# Changing a helical minibinder, one variant at a time

The target is a DUF6457 domain-containing protein from Actinomycetes. Every structure and every outcome here is computed; nothing has been measured in an assay.

Target sequence: MHVLNEWTALACKELGIDPAQVDRDKILDLTKEVAHNVARPAAPLTAYLLGLAQGAGTASEDAVARLVELAQKWERTSEKAD

Starting binder: GDDDDDDDFWDNLDPEDLRDFGLAIIAYLVGFFLGNNGAAADDDDDDDDDDEAAAARAERIRRFLEAVPRLRKLLPEFVERYRKAKEDEDS

Computed backbone of the complex, before any changes:
Amino acid sequence: MHVLNEWTALACKELGIDPAQVDRDKILDLTKEVAHNVARPAAPLTAYLLGLAQGAGTASEDAVARLVELAQKWERTSEKAD
Amino acid sequence: GDDDDDDDFWDNLDPEDLRDFGLAIIAYLVGFFLGNNGAAADDDDDDDDDDEAAAARAERIRRFLEAVPRLRKLLPEFVERYRKAKEDEDS
């Protein structure tokens, strides 16, 4: 029970999206990982792309986990860039 | 599950973090809607009665596009209420 539960419910209602189709916790966890490991502006972009793939039915069942792993690898690679 | 540690993180967000995560929710839902509705752009299978379905789809898209700016305006107000509630708790 956190404030983003309330926001997510409001946004789904306003946009006419069935909240049962939205795994809020996974989306928020991915957003947290991207913001911390890649960059804060990348987080909404990544969330958008995930939504696009899931809405079109082309995302794999483990798409969130794969994106989290990619974000973690991104941080290690970016730190070596001089 | 039993991930109570993460609940403390989400319950104690700074207002700027609430704004950023709220924007990400909007972005996800926009993508989700477009993914659901964007694939039909190549669906040119003719159906003589599709004029009503096409009009209904266009109206749904129009209403969705009007709702997105409303959510973008509502988010700062939602964040401001959250910020004030935290200030009252801290005083």
């Amino acid at each position: 029970m956190h404030v983003l539960n309330e926001w997510t419910a409001l946004a789904c209602k306003e946009l006419g999206i069935d909240p049962a189709q939205v795994d809020r916790d996974k989306i928020l966890d991915l957003t947290k990982e991207v913001a911390h490991n890649v960059a804060r502006p990348a987080a909404p972009l990544t969330a958008y792309l995930l939504g696009l793939a899931q809405g079109a039915g082309t995302a794999s069942e483990d798409a969130v986990a794969r994106l989290v792993e990619l974000a973690q690898k991104w941080e290690r690679t970016s730190e070596k860039a001089d | 599950g039993d991930d109570d540690d993460d609940d403390d993180f989400w319950d104690n967000l700074d207002p700027e973090d609430l704004r950023d995560f709220g924007l990400a929710i909007i972005a996800y839902l926009v993508g989700f809607f477009l993914g659901n509705n964007g694939a039909a752009a190549d669906d040119d299978d003719d159906d003589d009665d599709d004029d009503e379905a096409a009009a209904a789809r266009a109206e749904r898209i129009r209403r969705f596009l009007e709702a997105v700016p409303r959510l973008r305006k509502l988010l700062p107000e939602f964040v401001e209420r959250y910020r004030k509630a935290k200030e009252d708790e801290d005083s």

1. Here's my read on D17N with A67Y, tested on the starting design: probably a large loss in affinity. D17 sits on the binder's helix 2 and forms a salt bridge with the target's R40. N17 still hydrogen-bonds to R40, but without the opposite charge, which is likely a weaker hold. On helix 3, A67 only brushes the target's E14 and L15, while Y67 makes firm contact with E14. Elsewhere, binder residues W10, L18 and L29 lose contacts with the target's K32, V3 and L15. The two substitutions arrive together, so the blame can't be divided. The starting design remains the current lead.

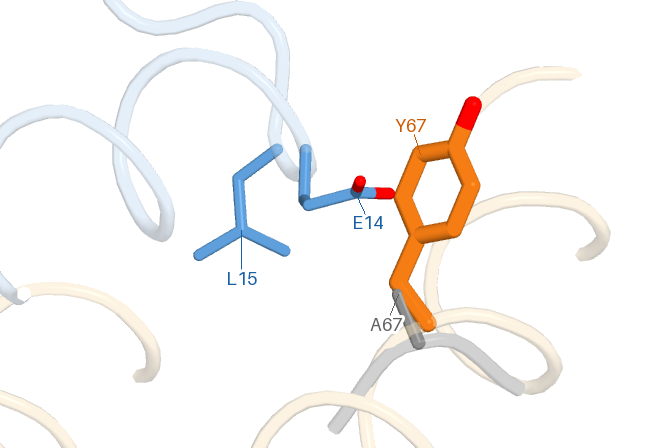
Close-up of A67Y, with the old side chain gray, the new one orange, and target residues E14 and L15 blue. Throughout, dashed lines are the polar contacts of just the one model drawn; some don't hold up in repeat predictions, and the text doesn't count them.

2. The variant with F9Y and L13T should bind the target less tightly than the current lead. F9, on the binder's helix 1, packs against the target's K32, and L13, in the loop that follows, packs against the target's L4. In the new model neither Y9 nor T13 holds a steady contact. Threonine is smaller and more polar than leucine, so it is probably a poorer partner for greasy L4. The binder's I25 also loses its contact with the target's L28. Whether the tyrosine does any harm of its own can't be read from this pair. The lead doesn't change.

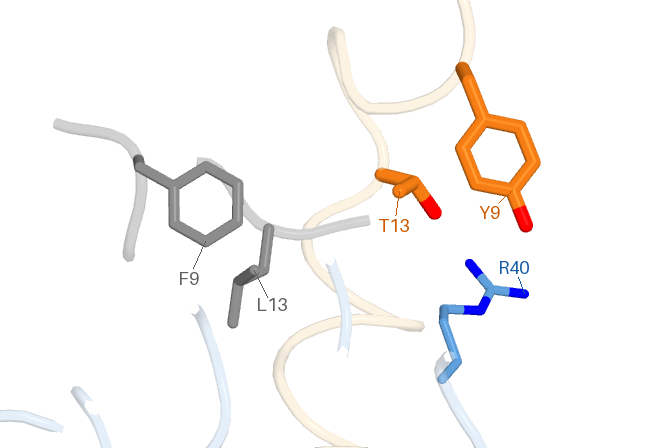
Close-up of F9Y and L13T, with the old binder laid onto the new pose and target residue R40 drawn.

3. A67L, L71F and L75F in the binder are together expected to lower affinity for the target. All three sit on helix 3. L71 is the busiest, packing against the target's W7, A11, E14 and L15; F71 keeps the first three and loses L15. L67 packs on E14 more firmly than alanine does, but gives up its own light touch on L15. F75 stays on W7, just as L75 does. The reduced contact with L15 is a plausible part of the cost, though three substitutions at once leave that open. The starting design is still the lead.

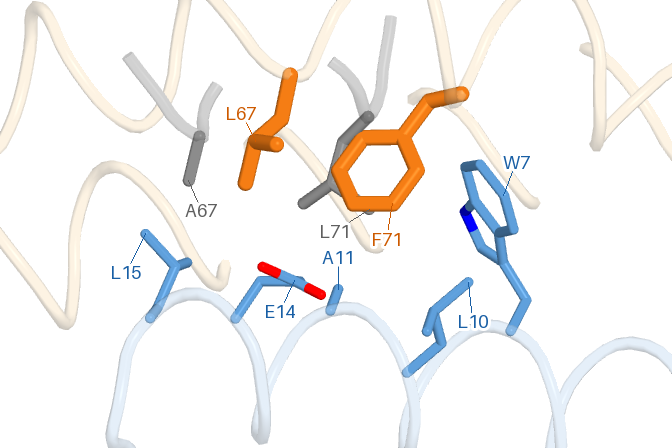
Close-up of L71F and A67L, with target residues W7, L10, A11, E14 and L15 drawn.

4. Introducing D2P, D3S and F78M is predicted to raise binding to the target. D2 and D3 lie in the binder's leading loop and make no steady contact, either before or after the change. F78, on helix 3, packs against the target's V3, E6 and W7; M78 keeps V3 and W7 and lets go of E6. Methionine is still greasy enough to suit those two, which may be why the swap is tolerated. Away from the substitutions, the binder's A39 now packs on the target's A56. The contacts don't show which change brings the gain. All three are carried forward, and this variant becomes the current lead.

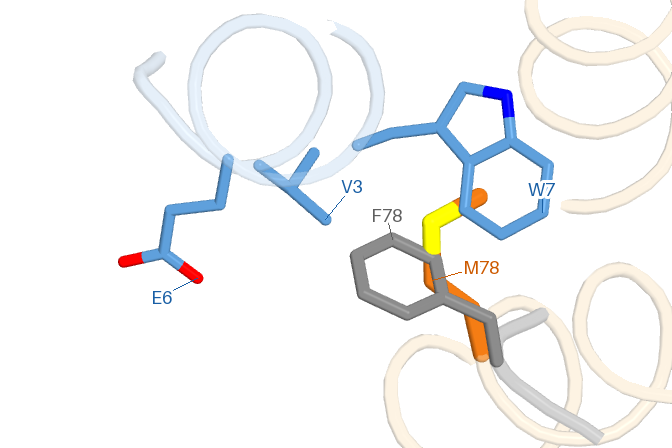
Close-up of F78M, with target residues V3, E6 and W7 drawn.

5. If the binder is given N36D and L75K, it will likely bind the target much worse. N36 is near the end of helix 2, where its side chain hydrogen-bonds to the backbone of the target's G55. D36 loses that bond, though it still packs on G55 and keeps the link between the two backbones. On helix 3, K75 stays against the target's W7, where L75 was, but a charged lysine is probably less at home on that greasy surface. The binder's R81 does pick up a salt bridge with the target's E6, and the prediction falls even so. The lead stays as it is.

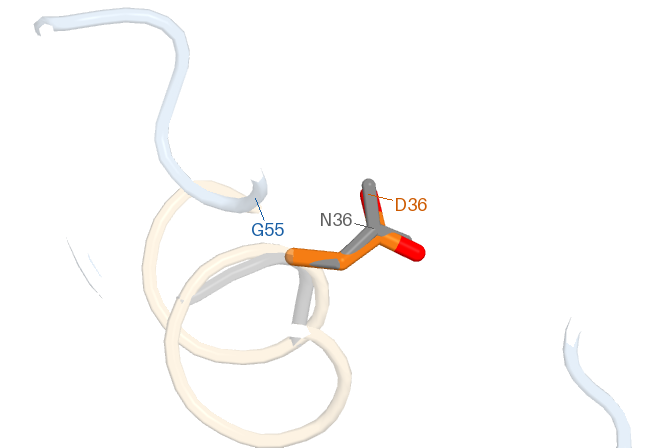
Close-up of N36D, with target residue G55 drawn.

6. Under I26Y, F64D and A67K, predicted binding to the target is much worse. I26, on helix 2, packs against the target's W7, and Y26 does too. F64, on helix 3, packs on the target's L15, while D64 has no steady contact; a small, charged side chain is likely a poor stand-in for an aromatic one there. A67 packs on E14 and L15, and K67 only grazes E14. The binder's L29 also loses L15, V30 loses Y48, and N36 loses its side-chain bond to G55. With three changes at once, none can be singled out. The lead holds.

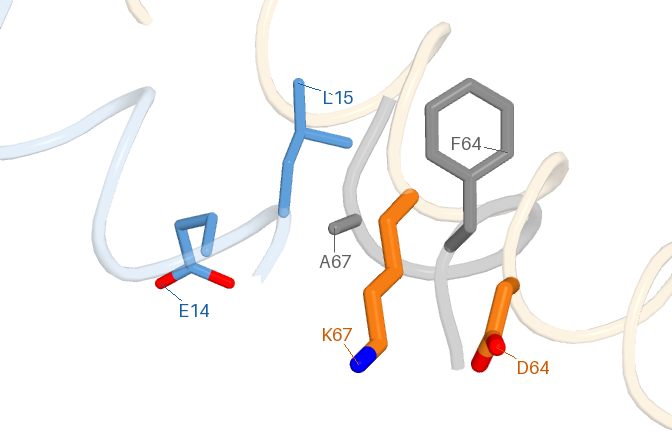
Close-up of A67K and F64D, with target residues E14 and L15 drawn.

7. Here's my read on D11A, L71Q and L74S: probably a loss in affinity. D11, on helix 1, has only a slight contact with the target's M1, and A11 has none. On helix 3, Q71 keeps W7, A11 and E14 but drops L15, and S74 just grazes W7 where L74 packs firmly. Both helix 3 changes put polar side chains against a largely greasy patch of the target, which is the likeliest source of the trouble. The binder's V68 gains a contact with L15, apparently not enough to compensate. The current lead is kept.

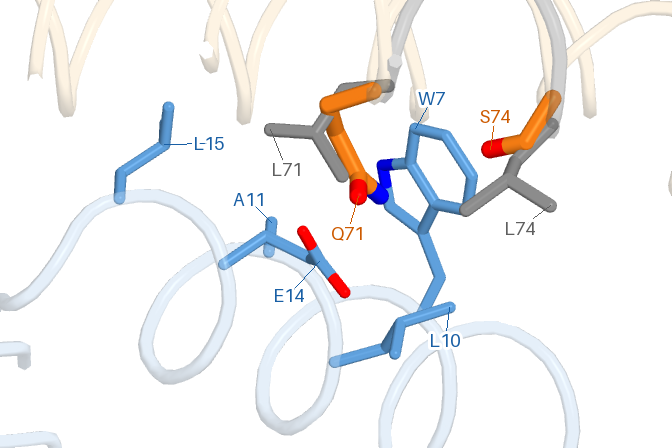
Close-up of L71Q and L74S, with target residues W7, L10, A11, E14 and L15 drawn.

8. The variant with L13F, A27M and Y28L should bind the target less tightly than the current lead. F13 reaches the target's L4 and L28, more than L13 manages. M27, on helix 2, packs on the target's P44 and Y48, exactly as A27 does. Y28 is buried among the target's V22, I27, A47, L50 and G51 and hydrogen-bonds to Q54. L28 keeps most of the packing but loses V22 and, having no hydroxyl, the hydrogen bond. That is a reasonable suspect, but the binder's F21 also loses T31 and K32 in this model. Nothing is carried forward.

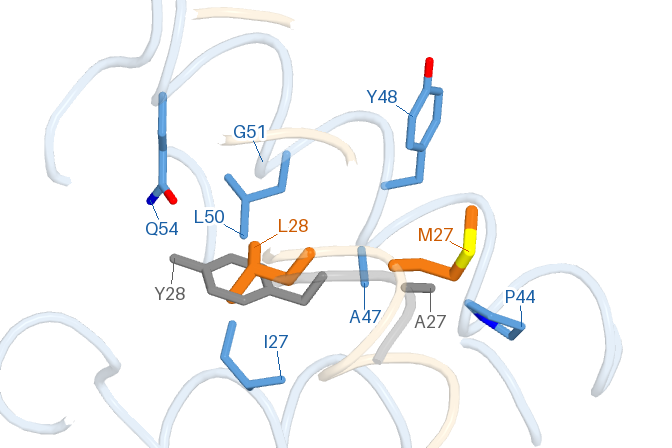
Close-up of Y28L and A27M, with target residues I27, P44, A47, Y48, L50, G51 and Q54 drawn.

9. F21S, A27M and L34F in the binder are together expected to lower affinity for the target by a wide margin. F21, on helix 2, packs against the target's L4, L28, T31 and K32, and S21 touches none of them. Serine is small and polar, so it probably can't fill the space an aromatic ring leaves. M27 keeps A27's contacts with P44 and Y48, and F34 packs on Y48, which L34 only brushes. The whole pose shifts: the binder's W10 leaves L4 and L28 for R40 and P41. The lead is unchanged.

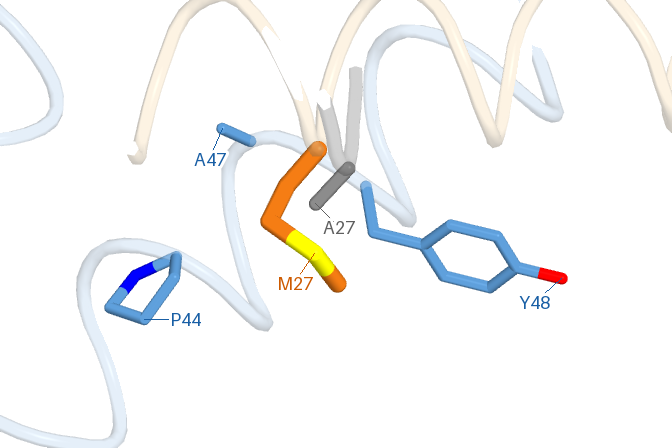
Close-up of A27M, with target residues P44, A47 and Y48 drawn.

10. Introducing W10I, I25L and Y28W is predicted to lower binding to the target. W10, on helix 1, packs on the target's L4, L28 and K32; I10 keeps L4, adds M1 and loses the other two. On helix 2, L25 holds T8 but gives up W7 and L28. W28 retains all of Y28's contacts, including the hydrogen bond to Q54, so the contacts give no reason to fault it. Isoleucine is much smaller than tryptophan, which may explain the thinner coverage at position 10. The binder's D17 also loses its salt bridge with R40, while E16 forms one. The lead stays put.

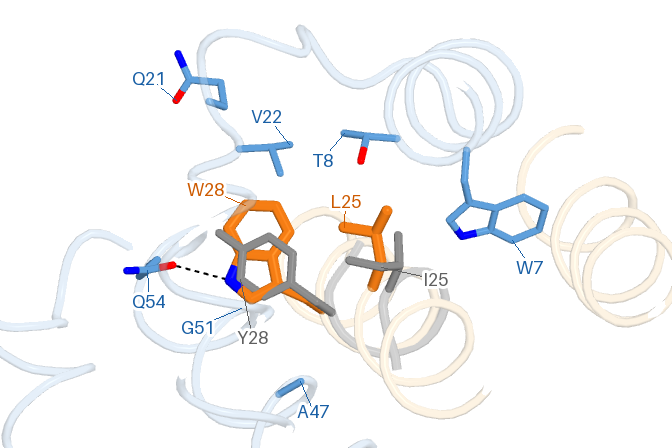
Close-up of Y28W and I25L, with target residues W7, T8, Q21, V22, A47, G51 and Q54 drawn.

11. If the binder is given D17Y, I26Y and Y82M, it will likely bind the target much worse. Y17 packs against the target's R40, but the salt bridge made by D17 is gone. Losing a negative charge opposite an arginine is the clearest likely cost. Y26 still packs on W7, as I26 does, and on helix 3 M82 still packs on V3, as Y82 does. The binder's L34 even gains a contact with Y48. The contacts alone hardly account for so large a drop. The lead is the same as before.

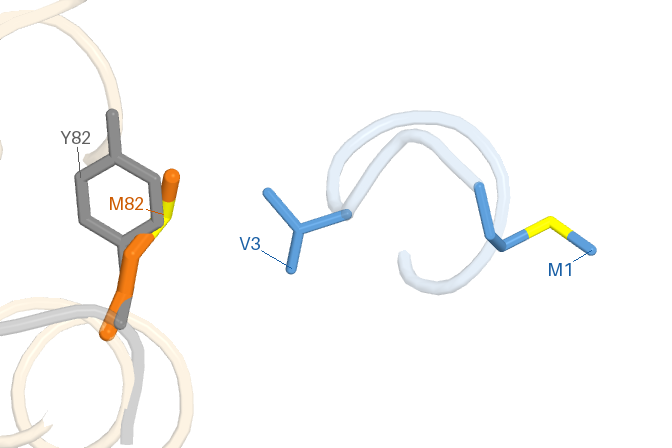
Close-up of Y82M, with target residues M1 and V3 drawn.

12. Under F21Y, F33R and V68M, predicted binding to the target is worse. Y21 keeps every contact F21 makes, with the target's L4, L28, T31 and K32. F33, on helix 2, lies lightly against L15 and I17, and R33 packs on I17 alone. V68, on helix 3, just reaches L15, and M68 loses it. A charged arginine beside greasy I17 is probably not ideal. The binder's N36 also stops packing on G55, while R70 and L34 gain contacts with E14 and Y48. The tyrosine can't be judged from this mixture, and the lead remains.

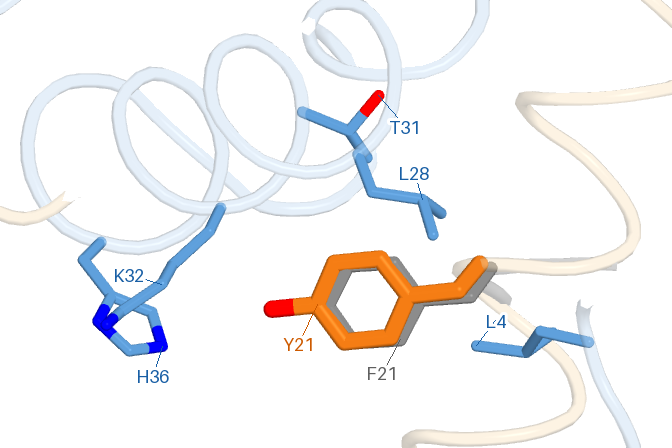
Close-up of F21Y, with target residues L4, L28, T31, K32 and H36 drawn.

13. Here's my read on F9Y with E66R: probably a gain in affinity. In the current lead F9 packs on the target's K32 and H36, and Y9 does the same. The added hydroxyl is polar, which may suit these polar neighbors. On helix 3, position 66 has no steady contact with either side chain, though its charge flips from negative to positive. Nearby, the binder's R63 gains a hydrogen bond to the backbone of the target's K13. F9Y has now appeared in one losing pair and one winning pair, so its own effect stays uncertain. Both substitutions are carried forward in a new current lead.

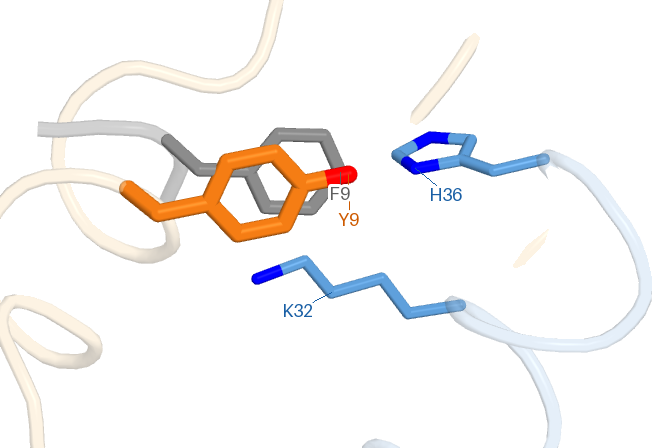
Close-up of F9Y, with target residues K32 and H36 drawn.

14. The variant with L18S, V30H and F33L should bind the target much less tightly than the current lead. All three changes are on helix 2. L18 packs on the target's V3 and L4, and S18 touches neither; a small polar side chain is likely a poor match for two greasy ones. H30 still packs on Y48, as V30 does, while L33 loses F33's light touch on L15 and I17. The binder's W10 and F21 also let go of K32, and F21 loses T31. Several contacts appear elsewhere without rescuing the prediction. The lead is retained.

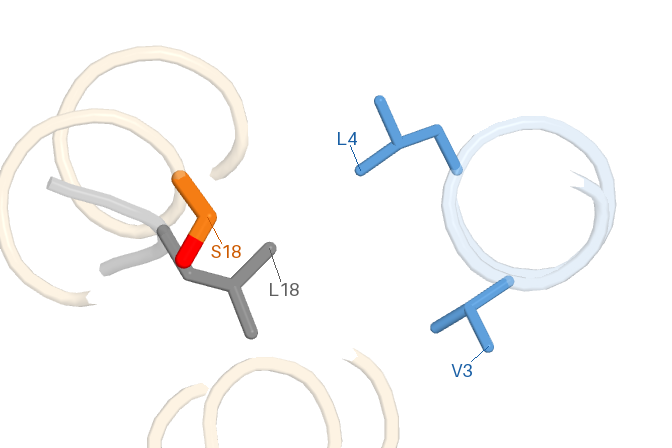
Close-up of L18S, with target residues V3 and L4 drawn.

15. G1S, N36R and N37E in the binder are together expected to raise affinity for the target. Positions 1 and 37 have no steady contact before or after. The visible change is at 36: N36's side chain hydrogen-bonds to the backbone of the target's G55, and R36's side chain bonds instead to the backbone of G16. Packing on G55 and the backbone link to it both remain. Arginine's longer reach probably helps it find this new partner, though the gain can't be pinned on it alone. All three substitutions are carried forward, giving a new current lead.

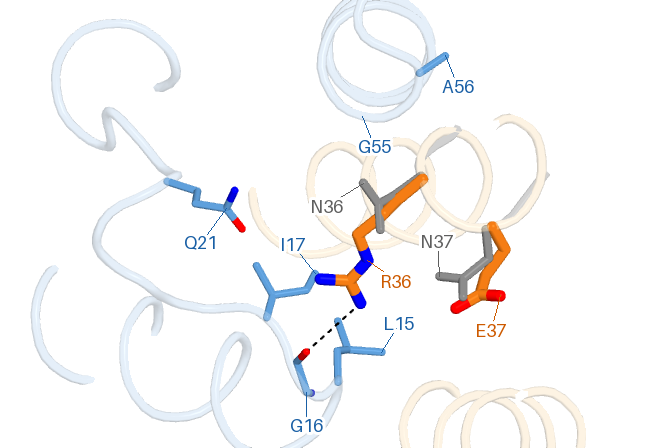
Close-up of N36R and N37E, with target residues L15, G16, I17, Q21, G55 and A56 drawn.

16. Introducing F21Y, D42R and D88A is predicted to leave binding to the target intact. Y21 again holds L4, L28, T31 and K32, all the target residues F21 packs on. D42, at the end of helix 2, and D88, at the end of helix 3, touch nothing steadily, and neither do their replacements. Tyrosine keeps the aromatic ring, which is probably what matters most at position 21. The binder's R36 loses its packing on G55, with no clear effect on the outcome. With no improvement, the lead is not replaced.

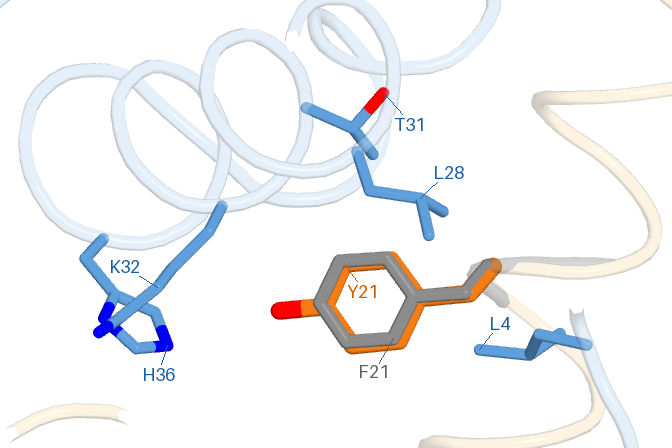
Close-up of F21Y on the current lead, with target residues L4, L28, T31, K32 and H36 drawn.

17. If the binder is given F21Y and S91Q, it will likely bind the target no differently. The contacts at position 21 are once more the same with tyrosine as with phenylalanine. Residue 91 is the binder's last, in a loose tail away from the target, and glutamine there finds no more to hold than serine does. The binder's R63 gains some packing on the target's G16. An aromatic ring retained at 21 and a change outside the interface fit a flat result. The current lead stands.

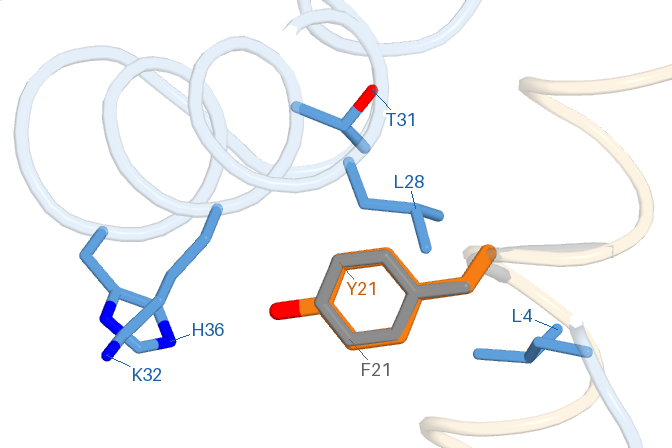
Close-up of F21Y in the variant with S91Q, with target residues L4, L28, T31, K32 and H36 drawn.

18. Under L71I and M78A, predicted binding to the target is worse. I71 keeps all of L71's contacts, with W7, A11, E14 and L15, and adds L10. M78 packs on V3 and W7, whereas A78 only grazes W7. Alanine is probably too short to cover that greasy pair. Other losses add to the picture: the binder's R63 drops its hydrogen bond to the backbone of K13, and L29 comes away from V22. R36 gains a hydrogen bond to Q21. The lead is unchanged.

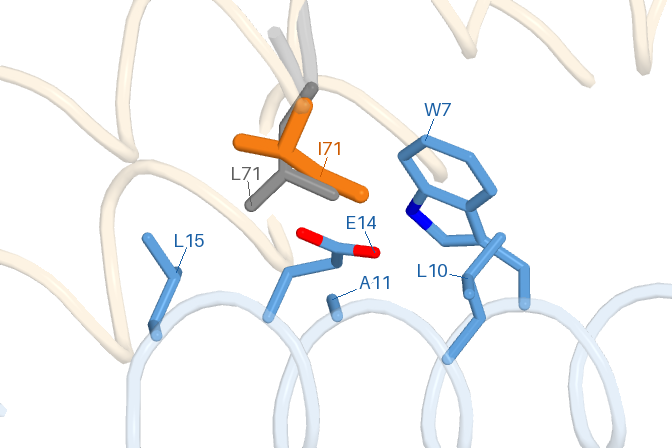
Close-up of L71I, with target residues W7, L10, A11, E14 and L15 drawn.

19. Here's my read on G22M, R63L and M78W: probably no real difference. G22, on helix 2, makes a backbone hydrogen bond to the target's W7; M22 keeps it and packs on W7 as well. R63's side chain hydrogen-bonds to the backbones of K13 and E14, and L63, which can't form such bonds, only grazes E14. W78 covers V3, E6, W7 and L10, more than M78 does. The added greasy contact may offset the lost hydrogen bonds. The current lead keeps its place.

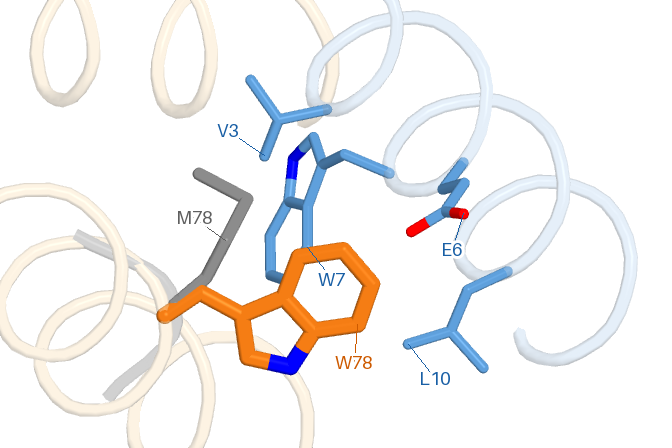
Close-up of M78W, with target residues V3, E6, W7 and L10 drawn.

The best design overall is therefore the lead set by variant 15. It carries G1S, D2P, D3S, F9Y, N36R, N37E, E66R and F78M, and it is predicted to bind far better than the starting design.

Final binder: SPSDDDDDYWDNLDPEDLRDFGLAIIAYLVGFFLGREGAAADDDDDDDDDDEAAAARAERIRRFLRAVPRLRKLLPEMVERYRKAKEDEDS

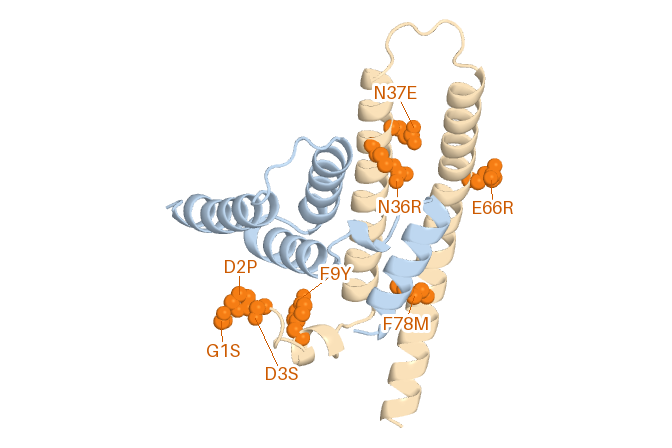
The whole final complex, with the target pale blue, the binder pale orange, and the side chains that differ from the start shown as orange spheres.

So what does this target want from a binder? The predictions favor a greasy core on helices 2 and 3, ringed by a few well-placed polar contacts. On helix 2, that means an aromatic side chain at 21, where phenylalanine and tyrosine look interchangeable and serine appears in a steep loss. It also means leucine at 18 and tyrosine at 28, since every variant that replaces either one falls. On helix 3, leucines at 71, 74 and 75 cover the target's W7 and its neighbors, and no replacement tried there improves the prediction. Position 78 is more forgiving: methionine and tryptophan both serve, while alanine comes with a loss.

Around that core, the predictions favor an acid at 17 to pair with the target's R40, and arginine at 36, where it can reach the backbone of G16. Tyrosine at 9 is acceptable beside K32 and H36, but its own benefit is unproven. What to avoid, on this evidence, is small or polar side chains facing V3, L4, W7 or L15, and the loss of the negative charge opposite R40. Nearly all these changes were tested in company, so treat each lesson as a strong hint and test it alone before relying on it.